Scientist: The starting design is a 68-residue minibinder against serine/threonine-specific protein phosphatase 2 from Pseudovibrio axinellae.

Target: MNTLQKPYPTLPEGTRIYATGDIHGRYDLLEVMGKAIESNLTKRPVADPASIFLSDYIDRGPDSRKVIEFFLNHHQRTPQQICLKGNHEASLLEFLENPSTLYHWEGLGGLETLSSYGLSEHNLFSSDGAASVQTLFKDTLPKSHKDFFKSL

Starting design: MLRVLRVNEDGTLTLSEIDPDDVARYRRRRPGVIPLIILPDEAKGDEVAAIGRIYLRAVERGRIRPSR

A model of the two together, with the target as the first chain:
Amino acid sequence: MNTLQKPYPTLPEGTRIYATGDIHGRYDLLEVMGKAIESNLTKRPVADPASIFLSDYIDRGPDSRKVIEFFLNHHQRTPQQICLKGNHEASLLEFLENPSTLYHWEGLGGLETLSSYGLSEHNLFSSDGAASVQTLFKDTLPKSHKDFFKSL
Amino acid sequence: MLRVLRVNEDGTLTLSEIDPDDVARYRRRRPGVIPLIILPDEAKGDEVAAIGRIYLRAVERGRIRPSR
């Protein structure tokens, strides 16, 4: 096939793409969305379903950790999934390397993500500073979750 | 028209039909809900086409393995 990707693409026969994003730690709503996708696929099956998650999984909402856990279960789920990287996910990765970026990530709602991984208000606001927060986050962030973010 | 299903804050579902060229504007006007877009066979609209190209590239690179 020598079709260029410049015009609007036509999806292959038997393909269905579910695209969603802007989850921002709302695992409760993501769970409802997942069930809606399953229902649609059961009622209207296709050979090749896929989900594309459009970034912004973490920050602001209360349950960013559970949102990542949702994605980590994808290897046994239909449809197959692709997760895109957004500025929120990039900011988490930058904080893992450079603690001074904490305040920028905080402006994006990053404290809620840190809290979802078990950091208390005492940890987040103590005088020990951003390096201490980074150390605690590294200690609590599961390897599978770190690998998920790095794979984006 | 493009079908968009939204999960509202209370967990209820709302179906809307929107112009594919309005996807970005539609998402910005509905904070606090999660949209679900089911792509049409022809992915008209710049944002919808971009999503379609992401899928096709993932197939090309082996990240998505169609059954065919």

How does it sit?

Colleague: All structures and binding effects here are computed, not measured. The binder's third strand pairs with a target strand, I37 and L39 making backbone hydrogen bonds to target A19 and I17. Binder V7, I34 and L36 cover a hydrophobic patch around target M33, while the second helix lays I51, I54 and Y55 against the target's sheet. This design is our first template, the one variants are built on and compared with.

Scientist: What do V7M, D41N and Y55K do together?

Colleague: Predicted affinity falls sharply, and the variant cannot be placed reliably. In the template, V7 meets target L29, V32 and M33, D41 bonds to target L11's backbone, and Y55 covers target T15, I17 and A50. Lysine may bring charge into a mostly nonpolar site, but no mutation is isolated.

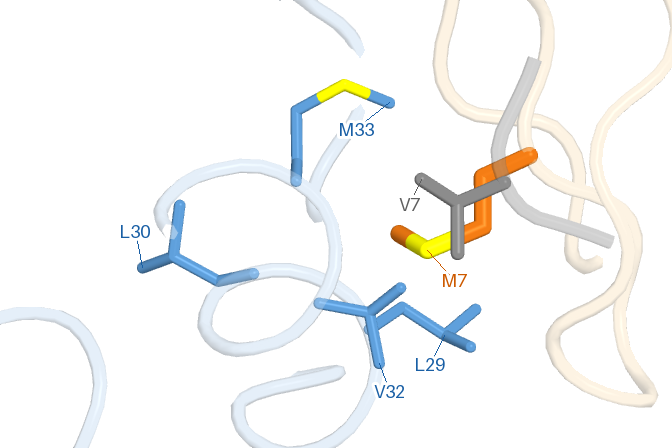
V7M beside target L29, V32 and M33, with the old side chain gray, the new orange and the target blue. These views use one predicted model apiece and draw its polar contacts as dashes; a bond that most other predictions lack is treated as absent in the text.

Scientist: And L36I, G52V and Y55K?

Colleague: That variant is predicted to bind far worse, again without a dependable pose. The template's L36 rests against target Y18, M33 and I37, while G52 only grazes the target. Y55K, common to both variants, is a suspect, though unproven.

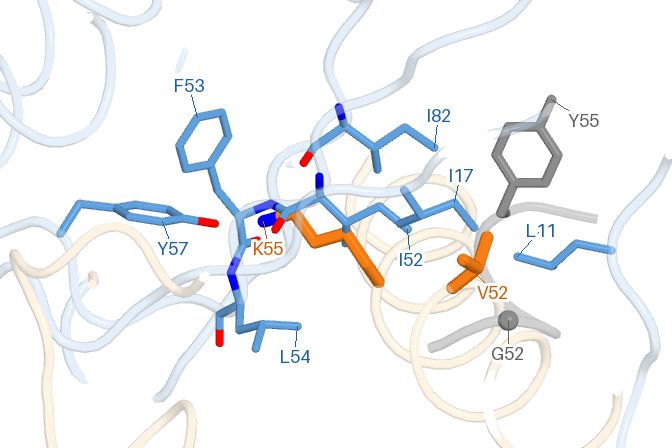
Y55K and G52V laid onto the earlier pose, near target L11, I17 and I52.

Scientist: How about G11M, I38Q, L39M and D41Y?

Colleague: The set is predicted to be strongly deleterious, leaving the binder's placement uncertain. Three mutations alter the stretch gripping target L11, R16, I17 and Y18, and the other puts a long side chain where glycine skims target L29 and V32. Any could be responsible.

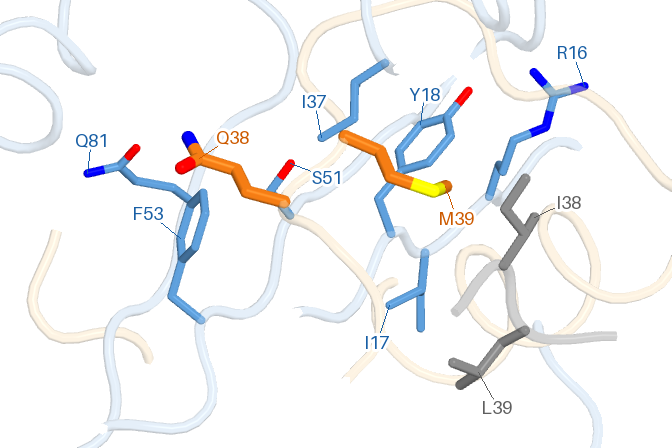
I38Q and L39M laid onto the earlier pose, near target R16, I17 and Y18.

Scientist: What about R27K with G45P?

Colleague: It is much less likely to bind, by the model, and no trustworthy pose emerges. Binder R27 originally forms a salt bridge with target D22, which the shorter lysine might not hold. Proline could also strain the loop beside target Y8.

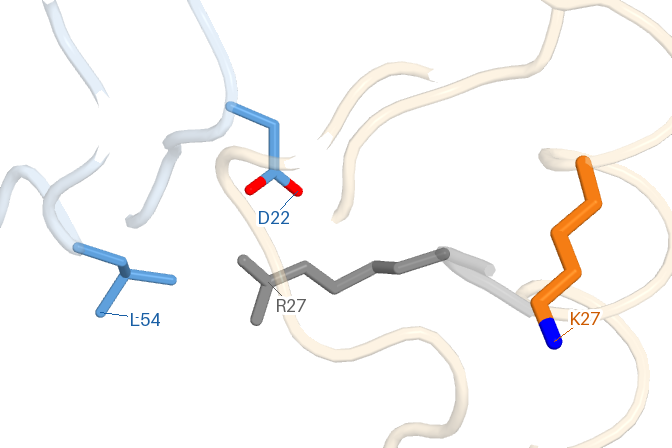
R27K laid onto the earlier pose, with target D22 and L54.

Scientist: And L39V with A58I?

Colleague: Predicted affinity drops steeply, with the docking unresolved. Valine may not reach target L11 and I17 as leucine does, and isoleucine may crowd target I82, where alanine fits.

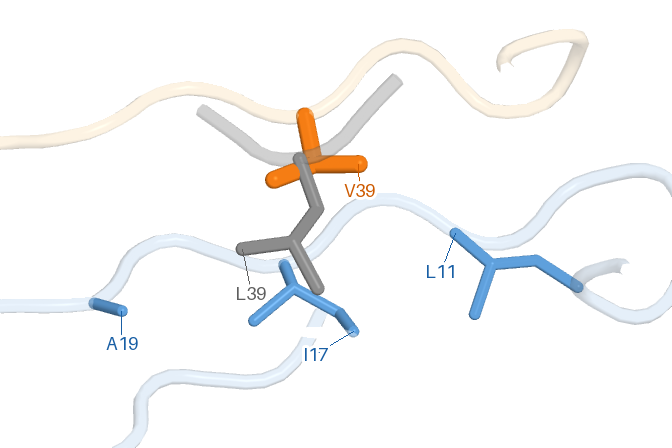
L39V with target L11, I17 and A19.

Scientist: What happens with N8L, I37L, A43V and G52V?

Colleague: This variant is predicted to bind better and becomes the template. Binder L37 keeps the backbone bond to target A19 and adds side-chain contact there. V52 now leans on target P9, as does V43, and binder G45 gains a hydrogen bond to target Y8, although D41 loses its bond. Closer packing may help, but the credit is shared.

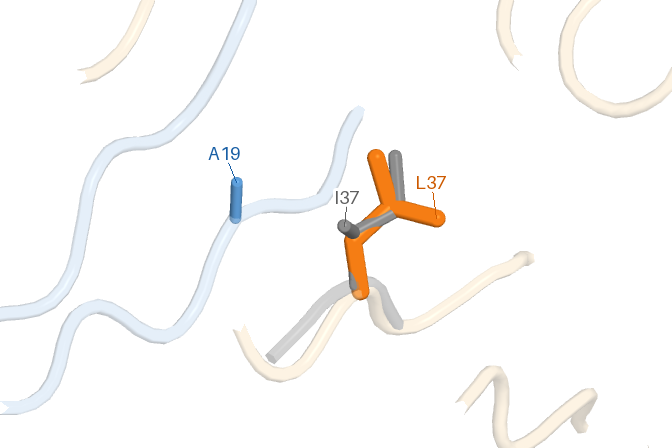
I37L beside target A19.

Scientist: What if L8N restores the asparagine?

Colleague: Predicted affinity rises, so the reversion is carried forward. Either residue only brushes target L29, so local contacts don't explain it. Binder R53 no longer lies near target K6, possibly easing repulsion.

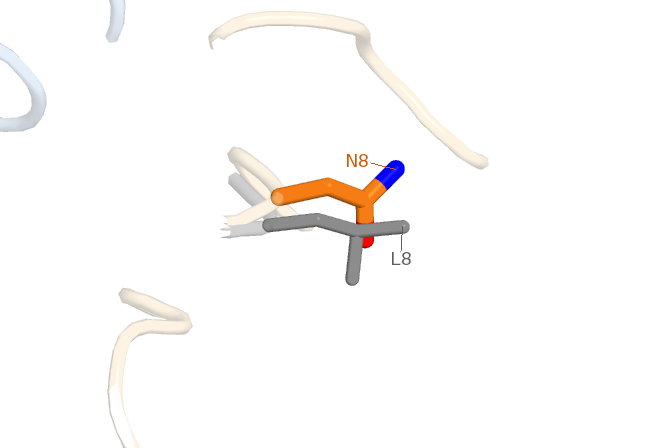
L8N, with no target residue close enough to be drawn.

Scientist: And G45D alone?

Colleague: It is predicted to bind far more weakly. The backbone hydrogen bond to target Y8 disappears, and binder V43 leaves target P9. Glycine probably permits a loop shape that other residues adopt poorly.

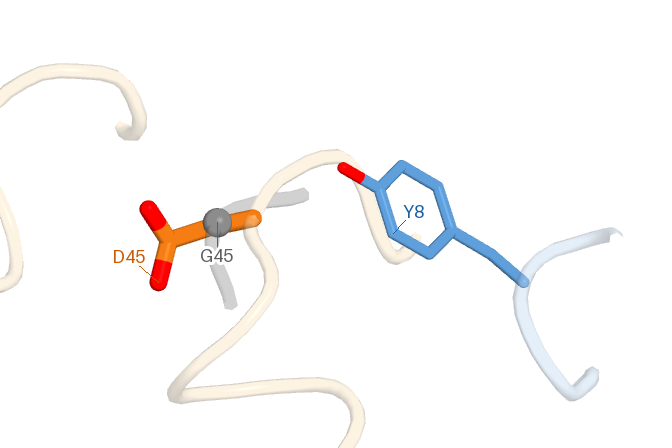
G45D beside target Y8.

Scientist: How do L36F, R63N and I64F fare?

Colleague: The variant is predicted to bind much worse. Binder residue 36 leaves target Y18, M33 and I37 to pair with A19, while binder I34 loses its hydrophobic contacts and V33 takes over some, suggesting the strand slips by one residue. N63 also gives up target I82, though F64 adds target Q81.

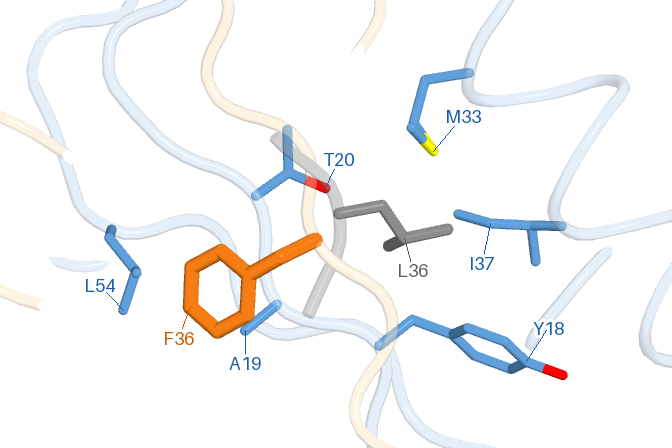
L36F among target Y18, A19, M33 and L54.

Scientist: What about R27K, L39F and S67N?

Colleague: The combination is predicted to be deleterious. Binder F39 keeps its pairing with target I17 and adds contact with A19, and N67 still bonds to target D48. However, K27 loses the salt bridge to target D22, a plausible cost.

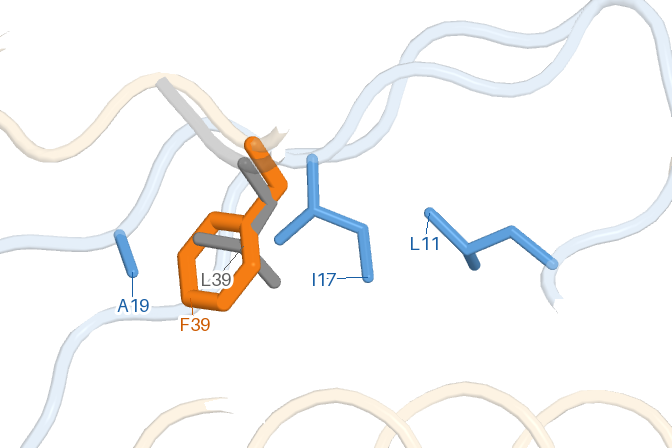
L39F with target L11, I17 and A19.

Scientist: And I34N with L56I?

Colleague: Predicted affinity falls. Binder I34 nestles among target I23, L29 and M33, whereas the polar asparagine holds no lasting contact, and neighboring P35 loses its bond to target T20. Binder residue 56 also loses target P12. Both changes shed nonpolar contact, so either could matter.

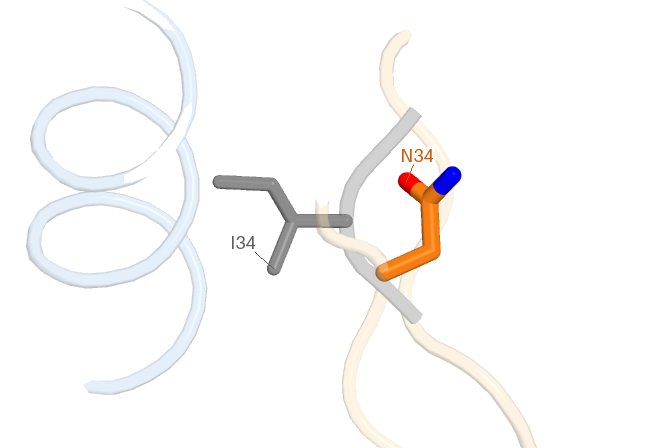
I34N, the old binder laid onto the new pose, with no target residue close enough to be drawn.

Scientist: What comes of I34Y, G45P and S67R?

Colleague: The variant is predicted to bind far worse. Binder Y34 lies against target G21 and D22 instead of the hydrophobic patch, perhaps being too bulky. Proline, lacking a backbone NH, loses the bond to target Y8, and R67 keeps only its backbone bond to target D48.

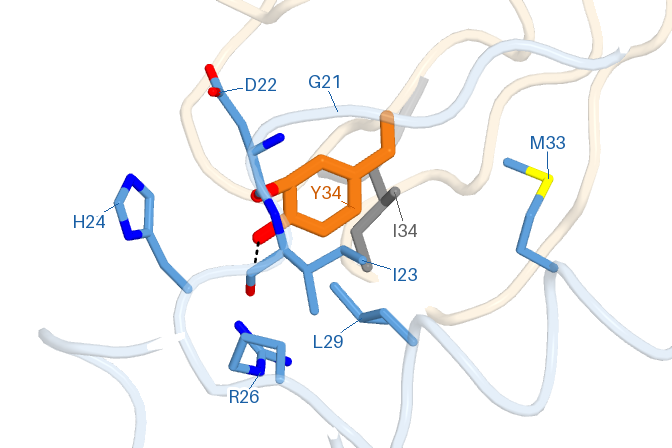
I34Y near target G21, D22, I23 and M33.

Scientist: How does L39D do by itself?

Colleague: It is less likely to bind, by the model. Aspartate forms salt bridges with target R16 and R44 but abandons the backbone pairing and packing with target I17. Binder R27 loses its salt bridge too, and I34 leaves target I23 and L29. The gains apparently don't cover the losses here.

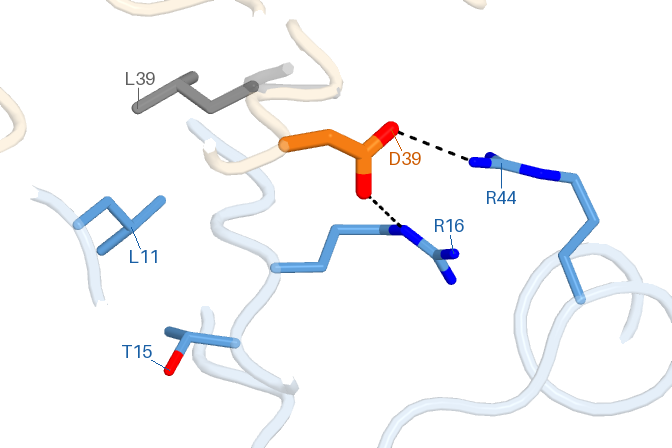
L39D, the old binder laid onto the new pose, with target R16 and R44.

Scientist: What about L37K with R63V?

Colleague: The pair is predicted to bind more weakly. Binder L37 pairs with the backbone of target A19, but K37 loses that bond and only skims target I17 and Y18. A charged side chain may sit poorly in this nonpolar seam. V63 also lets go of target I82, so the blame cannot be assigned to either.

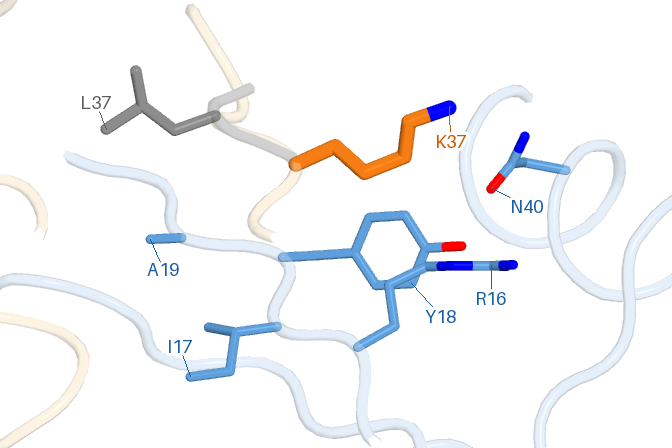
L37K near target I17, Y18 and A19.

Scientist: And R6H, R29E and L39D together?

Colleague: That is predicted to be beneficial, and it becomes the template. D39 again trades target I17 for a salt bridge to target R16, while binder V33 replaces I34 against target L29 and M33. Since L39D alone is predicted to hurt, R6H, R29E or both make the difference. Neither holds a lasting target contact. Lowering the binder's positive charge might help, but the contacts don't show why.

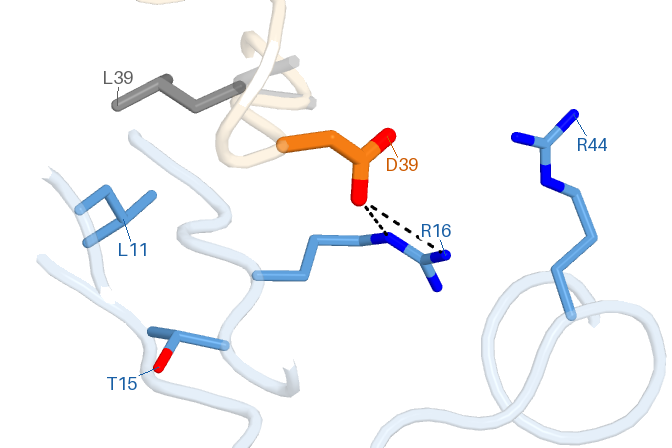
L39D, the old binder laid onto the new pose, with target R16 and R44.

Scientist: What do P35T and V52A do?

Colleague: Predicted affinity rises, and both are carried forward. Binder P35 rests on target M33, whereas T35 also reaches Y18 and I37 and hydrogen-bonds to T20. Binder I34 gains a backbone bond to target G21, so removing proline may let the strand pair more fully. The smaller A52 gives up target P9 but keeps L11, which binder L56 now meets too. Neither mutation is tested alone.

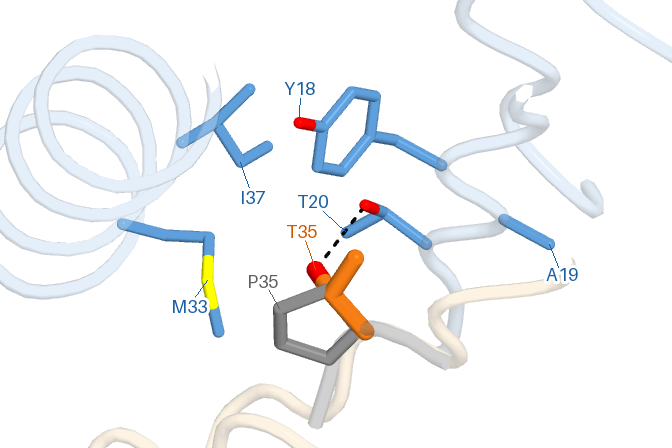
P35T among target Y18, T20, M33 and I37.

Scientist: Which design is best overall?

Colleague: That last variant, which is predicted to bind far better than the start, with a confidently modelled interface. It carries R6H, R29E, P35T, I37L, L39D, A43V and G52A.

Final design: MLRVLHVNEDGTLTLSEIDPDDVARYRRERPGVITLLIDPDEVKGDEVAAIARIYLRAVERGRIRPSR

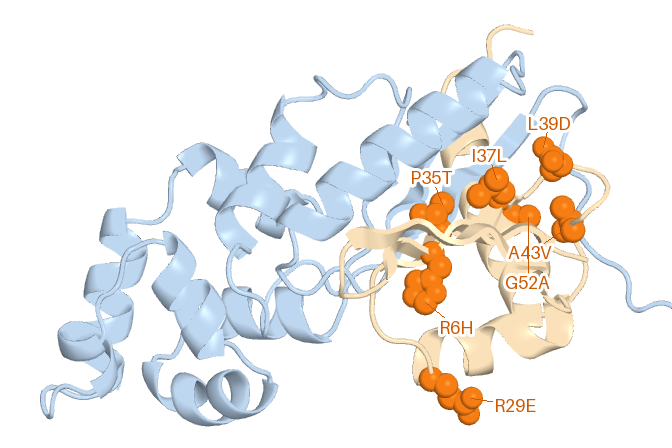
The final complex, with the target pale blue, the binder pale orange and side chains that differ from the start as orange spheres.

Scientist: So what does this target want from a binder?

Colleague: The predictions favor a strand paired along the target's sheet. In the final design it has shifted by one residue, so binder I34, L36 and I38 bond to target G21, A19 and I17. Binder L5, V7, V33 and T35 cover the patch around target M33 with modest, mostly nonpolar side chains, threonine adding a hydrogen bond. On the second helix, hydrophobic I51, I54 and Y55 carry the packing, with alanine at 52 and 58.

At the edges, the model favors arginine at binder 27 for target D22, glycine at 45 beside target Y8, and serine at 67 for target D48. Aspartate at 39 suits target R16 and R44, but is favored only alongside other mutations.

The clearest thing to avoid is replacing binder G45. Lysine at 27, 37 or 55, asparagine or tyrosine at 34, and phenylalanine at 36 also look unfavorable, though each appears only in combination with other mutations.